# A nanobody against archaeal ribosomal protein eL31

Target, large ribosomal subunit protein eL31 from Archaea: MPDEQVYTIPLSDRRKAHKNKRASRAINMIKEFLENHMNTEEVKIDIDLNEKIWRNSASNPPSKIRVRALKRDDGVVEAYLAE

Starting nanobody, numbered sequentially along the chain: EVQLVESGGGLVQPGGSLRLSCAASGRTLSDYAMAWFRQAPGQEREFVAGIGRSGDETLYADSVRGRFTNSRDNSKNTLYLQMNSLRAEDTAVYYCAARRSSFIGVLRNPSVIKYWGQGTLVTVSS

Co-folded model of the target and the binder:
């Protein structure tokens, strides 16, 4: 079985970005979180997770997100919406 | 909403071949990674094969690698499983599965599958 973890990632720091950039900052926060917690240099965001972050525009991403993360044999982490 | 219907199952002798089809309706499959699972009596569903949205990436369970080929035809909205060199332990109900994803590795976990077919029975017996 590949390495798989579920996290609830707080995204409150996204508000430090300009309101037009908050969803992009939220994506970067998810990547940084997973890079640190799963010891990886590359995180790829799946379709459903990306859509959840951007659903209400660039300025209104959620304040936290539940993510399923799978680390591949080559070290890349794939991040999915966990619900 | 996606609906998946499998066909092509049946009785075959060991060493024989079968080709399963999975027709989808409701939506086109172009955003969906697809998989085959199987379930023998008294066992949990197990991953058999996965294929990415375009058909370029494939993933196989070790028990079927080299014998089964997963393919798709997006113009016909259909997924296929060519099963060769069949063995008695391949006897199971085979299920078509779909999840909207750009990755295929997620398909190994049945709990993340969004859409399931009703299944088609494959029996390998002499």
């Amino acid at each position: 079985m590949p390495d798989e973890q579920v996290y609830t990632i707080p995204l409150s720091d996204r508000r430090k970005a300009h309101k037009n950039k908050r969803a992009s900052r939220a994506i970067n926060m998810i990547k940084e979180f997973l890079e640190n917690h799963m010891n990886t240099e590359e995180v790829k965001i799946d379709i459903d997770l990306n859509e959840k972050i951007w659903r209400n525009s660039a300025s209104n991403p959620p304040s936290k997100i539940r993510v399923r993360a799978l680390k591949r044999d080559d070290g890349v982490v794939e991040a999915y919406l966990a619900e | 909403e996606v609906q998946l219907v499998e066909s092509g199952g049946g009785l075959v002798q060991p060493g024989g071949s079968l080709r399963l089809s999975c027709a989808a309706s409701g939506r086109t499959l172009s955003d969906y990674a697809m998989a085959w699972f199987r379930q023998a009596p008294g066992q949990e569903r197990e991953f058999v094969a996965g294929i990415g949205r375009s058909g370029d990436e494939t993933l196989y369970a070790d028990s079927v690698r080299g014998r089964f080929t997963n393919s798709r035809d997006n113009s016909k909205n259909t997924l296929y499983l060519q099963m060769n060199s069949l063995r008695a332990e391949d006897t199971a109900v085979y299920y078509c599965a779909a999840r909207r994803s750009s990755f295929i590795g997620v398909l190994r976990n049945p709990s993340v599958i969004k859409y399931w077919g009703q299944g088609t029975l494959v029996t390998v017996s002499s």

Nothing was measured in the laboratory; all structures and effects on binding are computed predictions.

## Design 1: S102V

S102V was predicted to be neutral for binding. Ser102, in the binder's CDR3 loop, had hydrogen-bonded to target Asp46 through both its backbone and its side chain. Valine kept the backbone bond and replaced the other with packing against target Asp46 and Ile47. The small nonpolar surface apparently just compensated for the lost hydroxyl, and the starting nanobody remained the parent sequence.

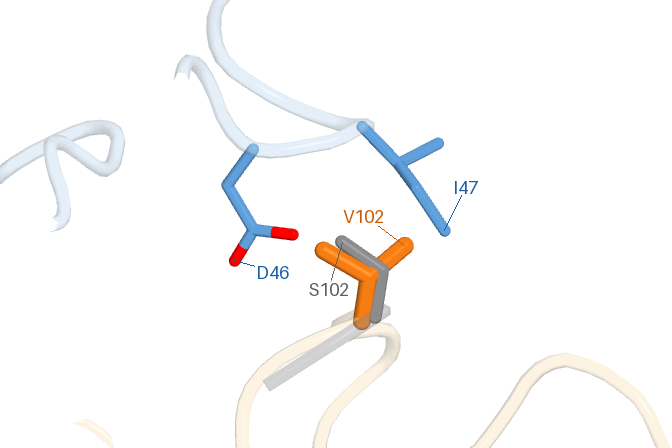
The S102V site with target Asp46 and Ile47, showing the old side chain in gray, the new one in orange and target residues in blue. Throughout, dashed lines are the polar contacts of just the one model drawn; the description keeps to bonds found in a majority of the models.

## Design 2: S102W

The binder bearing S102W was predicted to engage the target more tightly than the parent sequence did. Like valine, tryptophan preserved the backbone bond to target Asp46 and lay against Asp46 and Ile47, but it also reached Ile45. The broad indole ring probably buried enough surface to outweigh the loss of serine's side-chain bond. This design became the parent sequence.

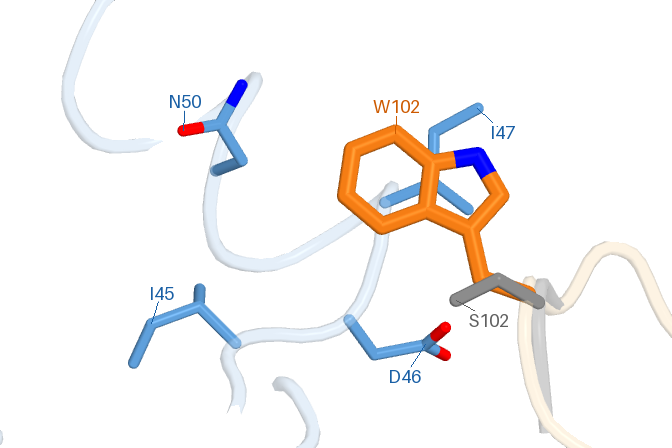
S102W beside target Ile45, Asp46, Ile47 and Asn50.

## Design 3: V106M

The V106M form of the binder was expected to grip the target about as tightly as the parent sequence. Val106, further along CDR3, had rested on target Tyr80. The longer, flexible methionine retained that contact and extended to target Glu4, Arg68 and Leu70. The wider reach brought no evident benefit, and valine was kept.

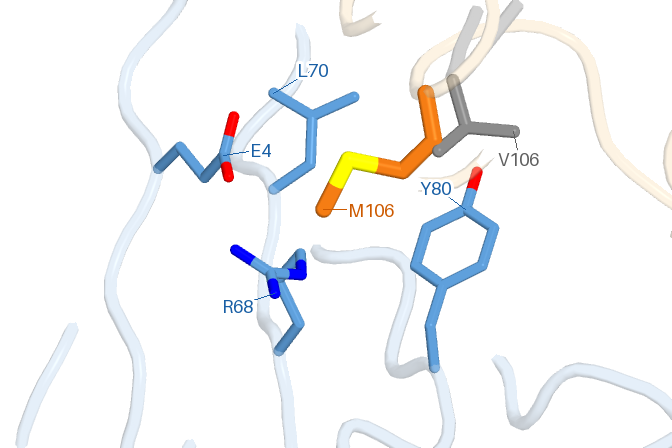
V106M among target Glu4, Arg68, Leu70 and Tyr80.

## Design 4: R100N

R100N was predicted to be strongly unfavorable for binding. Arg100 of CDR3 had lain against Ile47 and formed salt bridges with Asp48 and Glu51, all on a target helix. With asparagine, the binder could not be placed reliably on the target. A short, neutral amide presumably offered neither the reach nor the charge that this acidic patch called for, and the mutation was dropped.

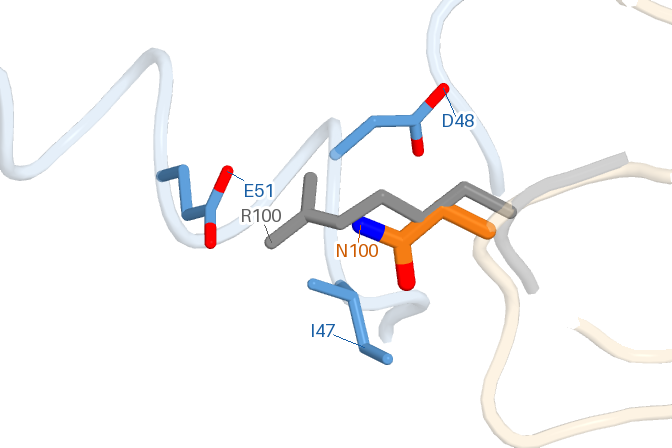
Position 100 in the R100N design, with target Ile47, Asp48 and Glu51.

## Design 5: F103K

The binder bearing F103K was predicted to engage the target far less tightly than the parent sequence did. Phe103 of CDR3 had nestled among target Lys44, Ile45, Asp46, Glu78 and Tyr80, and the lysine variant had no dependable binding geometry. Although the nearby carboxylates might seem to invite a positive charge, the site appeared to need a flat, nonpolar ring. Phenylalanine stayed.

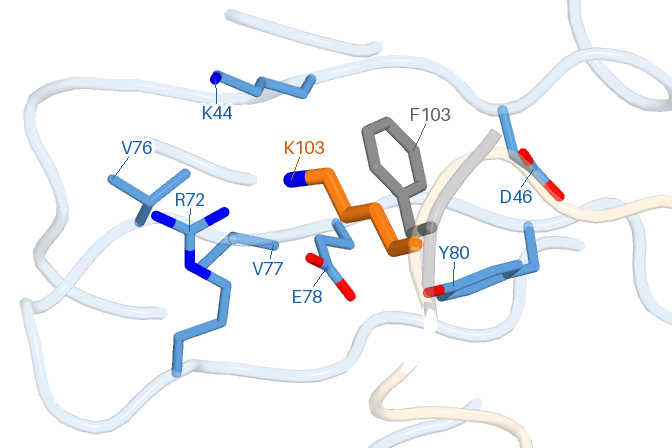
F103K laid onto the earlier design's pose, with target Lys44, Asp46, Arg72, Glu78 and Tyr80 among the residues drawn.

## Design 6: S101P + F103R

The S101P + F103R form of the binder was expected to grip the target far less tightly, and its position on the target was uncertain. Proline removed the hydroxyl of CDR3 residue Ser101, which had hydrogen-bonded to target Asp46, and restricted the backbone. Arginine again put a charge in place of the well-packed ring of binder Phe103. Either could have been responsible, and neither was retained.

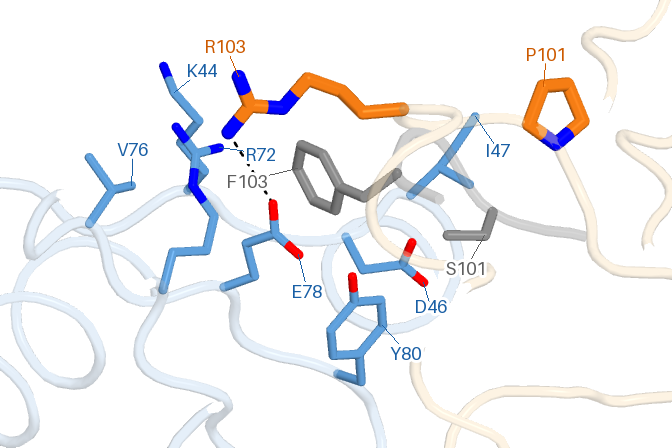
S101P + F103R with target residues including Lys44, Asp46, Ile47, Glu78 and Tyr80.

## Design 7: F103P

F103P was predicted to be strongly unfavorable for binding, again leaving no trustworthy arrangement of the complex. Proline is uncharged, but its compact ring could hardly span the surface from target Lys44 to Tyr80, and it may have distorted the loop. The feature shared by the lysine, arginine and proline designs was loss of the phenyl ring, which suggested that it anchored the interface. The parent sequence stood.

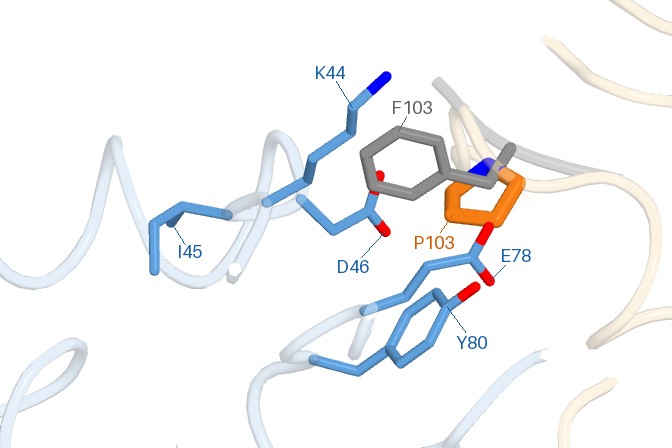
F103P superimposed on the earlier design's pose, with target Lys44, Ile45, Asp46, Glu78 and Tyr80.

## Design 8: V106W

The binder bearing V106W was predicted to engage the target less tightly than the parent sequence did. Tryptophan added target Arg68 and Leu70 to valine's contact with Tyr80, but the binder's Val112 lost its hold on Arg68. Since flexible methionine had been tolerated here, the rigid indole may have crowded this part of the interface. It was not carried forward.

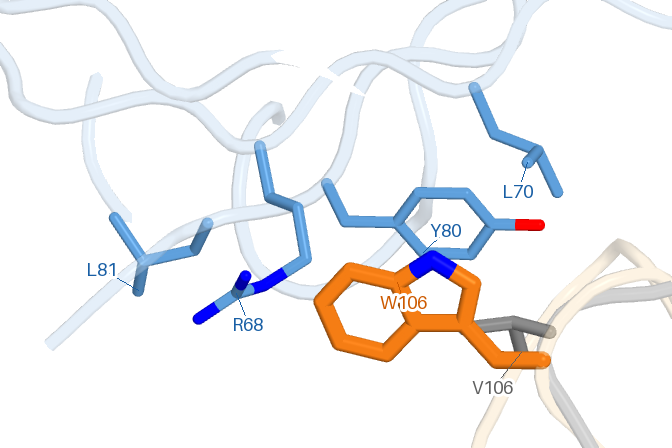
V106W next to target Arg68, Leu70, Tyr80 and Leu81.

## Design 9: V106M + V112W

The V106M + V112W form of the binder was expected to grip the target more tightly. Met106 again spread from target Tyr80 to Glu4, Arg68 and Leu70. At CDR3 position 112, valine's contact with target Arg68 gave way to tryptophan packing against Tyr80, a plausible pairing of aromatic surfaces. Because V106M alone had been neutral, the gain pointed to Trp112, although it may have needed the methionine beside it. Both entered the parent sequence.

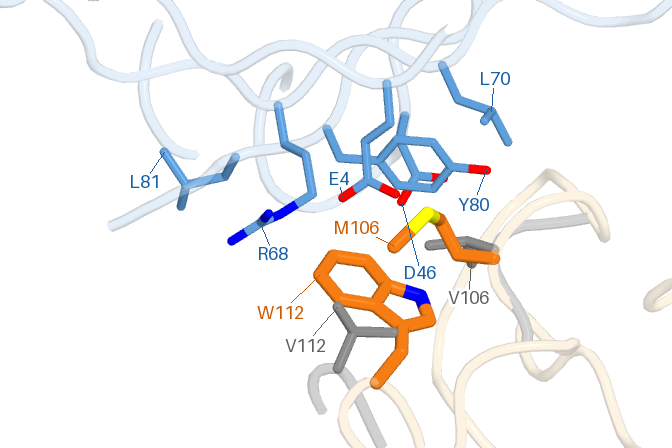
V106M + V112W with target Glu4, Asp46, Arg68, Leu70, Tyr80 and Leu81.

## Design 10: G105Y

G105Y was predicted to be favorable for binding. Gly105 of CDR3 had only grazed target Leu70, Glu78 and Tyr80, whereas tyrosine lay against Arg72. Aromatic rings are good partners for arginine's flat guanidinium group and aliphatic stem, which may explain the gain. Elsewhere, binder Trp112 picked up target Arg68, while binder Met106 withdrew from Glu4, Arg68 and Leu70. This design became the parent sequence.

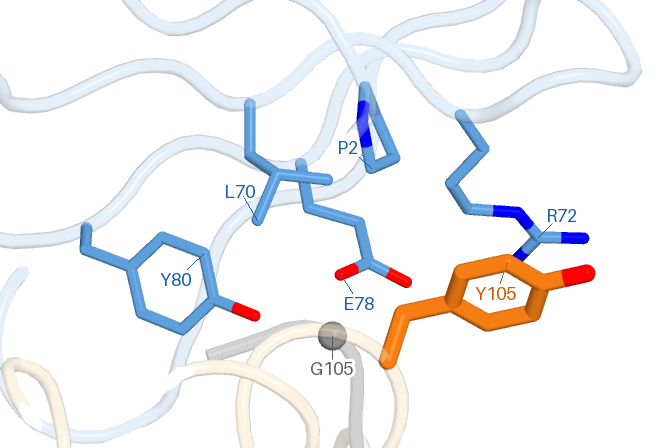
G105Y with target Pro2, Leu70, Arg72, Glu78 and Tyr80.

## Design 11: S111G

The binder bearing S111G was predicted to engage the target about as tightly as the parent sequence did. Ser111 of CDR3 had hydrogen-bonded to target Arg68, and glycine made no lasting contact. The bond therefore seemed to contribute little, as is common when water can take the place of a polar partner. With nothing gained, serine was kept.

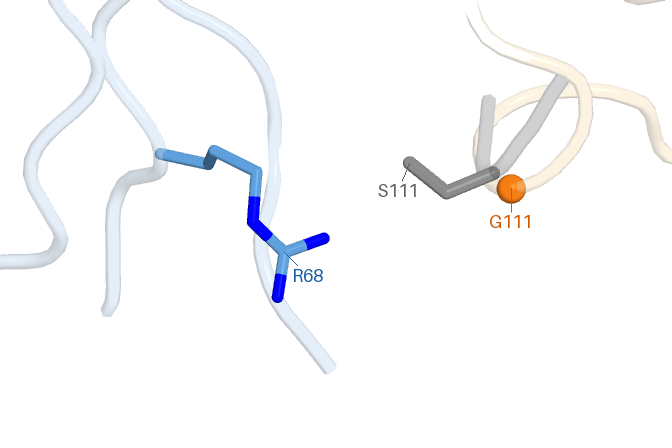
S111G and target Arg68.

## Design 12: R108M

The R108M form of the binder was expected to grip the target less tightly. Arg108 of CDR3 had leaned on Pro2, near the target's amino terminus, and methionine did not sustain contact with the target. Loss of that packing was a plausible cause, although removing the positive charge may also have mattered. Arginine remained.

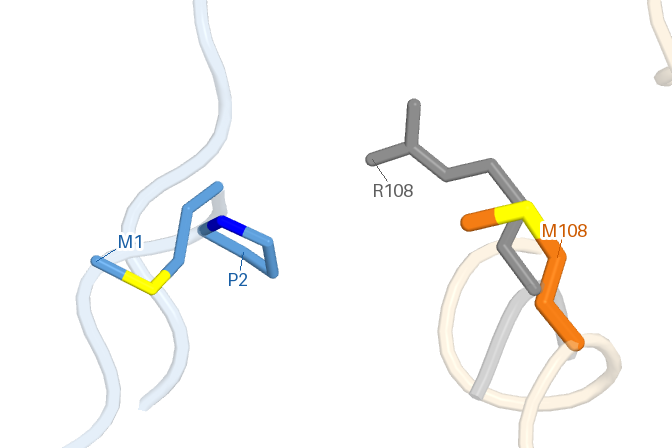
R108M near target Met1 and Pro2.

## Design 13: S111Q

S111Q was predicted to be unfavorable for binding. Glutamine lost serine's hydrogen bond to target Arg68 and found no persistent partner. Glycine had given up the same bond without penalty, so the contacts did not explain the difference. The position may simply have suited a small residue, and the mutation was discarded.

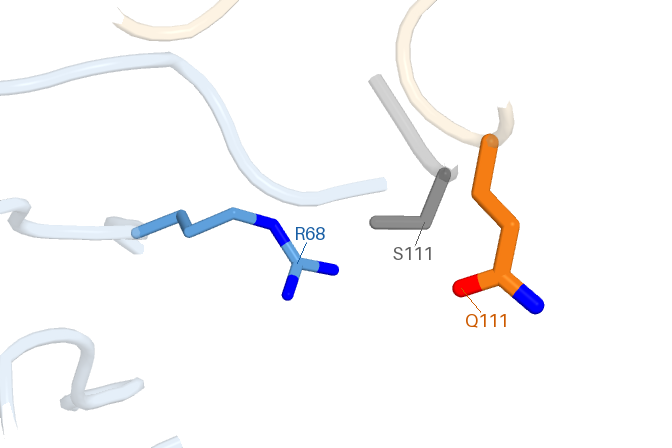
S111Q and target Arg68.

## Design 14: Y105F + M106E

The binder bearing Y105F + M106E was predicted to engage the target less tightly than the parent sequence did. Phe105 stayed against target Arg72, as tyrosine had. Glu106 kept methionine's contact with target Tyr80, reached Leu70 and formed a salt bridge with Arg68, while binder Trp102 lost contact with target Ile45. Desolvating a carboxylate beside leucine and tyrosine may have cost more than the salt bridge returned, but the missing hydroxyl at position 105 could also have contributed. Neither mutation was adopted.

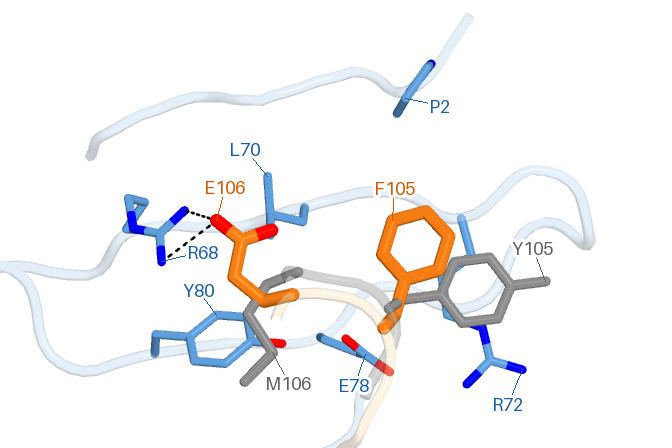
Y105F + M106E with target Pro2, Arg68, Leu70, Arg72, Glu78 and Tyr80.

## Design 15: S101E + N109Q

The S101E + N109Q form of the binder was expected to grip the target far less tightly, and no convincing complex emerged. Glutamate replaced the serine that had hydrogen-bonded to target Asp46, potentially bringing like charges together. Asn109 of CDR3 had merely brushed target Met1 and Glu4 in the parent sequence, and glutamine kept its amide chemistry. S101E was thus the likelier cause, though the mutations were not tested separately. Both were dropped.

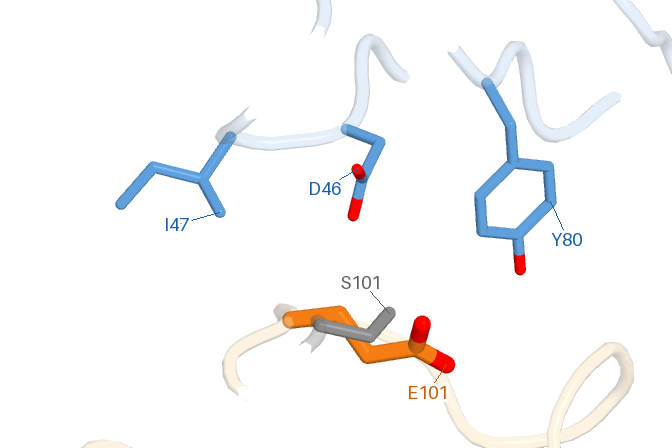
S101E with target Asp46, Ile47 and Tyr80.

## Design 16: R100Y

R100Y was predicted to be unfavorable for binding. Tyrosine packed against target Ile47 and Glu51 and hydrogen-bonded to Glu51, but could not reproduce arginine's salt bridges. The binder's Arg99 paired with target Asp48 instead, while binder Met106 gained Leu70 and binder Trp112 lost Arg68. These partial replacements may explain why the predicted loss was milder than with asparagine. Arg100 was retained.

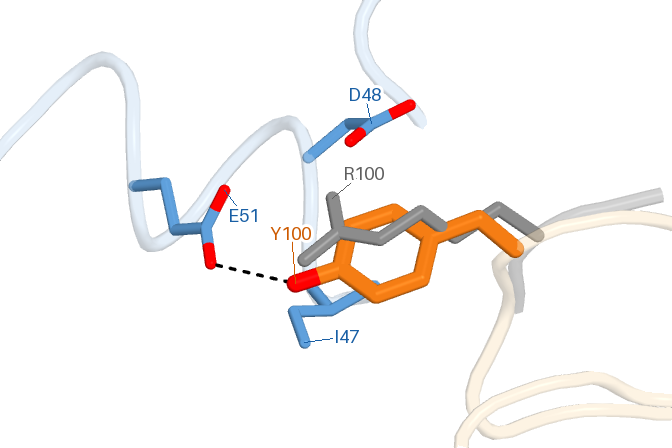
R100Y facing target Ile47, Asp48 and Glu51.

## What eL31 wants from a binder

The best binder was design 10, carrying S102W + G105Y + V106M + V112W. It was predicted to bind far more tightly than the starting nanobody, with a confidently modelled interface.

Final sequence: EVQLVESGGGLVQPGGSLRLSCAASGRTLSDYAMAWFRQAPGQEREFVAGIGRSGDETLYADSVRGRFTNSRDNSKNTLYLQMNSLRAEDTAVYYCAARRSWFIYMLRNPSWIKYWGQGTLVTVSS

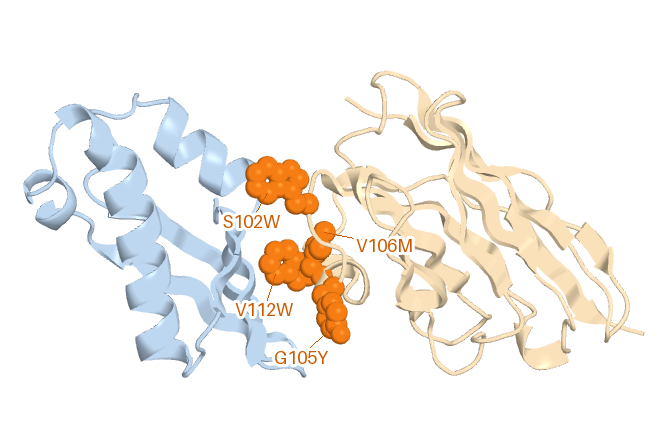
The final complex, with the target in pale blue, the binder in pale orange and side chains that differ from the start as orange spheres.

The predictions favored an interface carried by CDR3 and anchored by binder Arg100 and Phe103. Position 100 was best served by a long, positive side chain facing target Asp48 and Glu51, and position 103 by an aromatic ring lying between target Lys44, Ile45, Asp46, Glu78 and Tyr80. Between them, Ser101 supplied a hydrogen bond to target Asp46, although its importance was never isolated.

Around this core, the predictions favored added aromatic surface. In the final model, binder Trp102 covered target Ile45, Asp46, Ile47 and Asn50 while keeping its backbone bond to Asp46, and binder Tyr105 lay against target Arg72. Binder Trp112 packed against target Glu4, Arg68 and Tyr80 and hydrogen-bonded to Glu4. The preferred supporting residues were methionine or valine at 106 against target Tyr80, arginine at 108 against target Pro2, and a small residue at 111.

The predictions argued against neutralizing position 100, removing the ring at 103, or introducing tryptophan at 106, methionine at 108 or glutamine at 111. On the weaker evidence of paired mutations, they also disfavored proline or glutamate at 101 and glutamate at 106. Additional contacts, even a salt bridge, did not by themselves ensure tighter predicted binding; the gains came with aromatic rings placed where they left the anchors intact.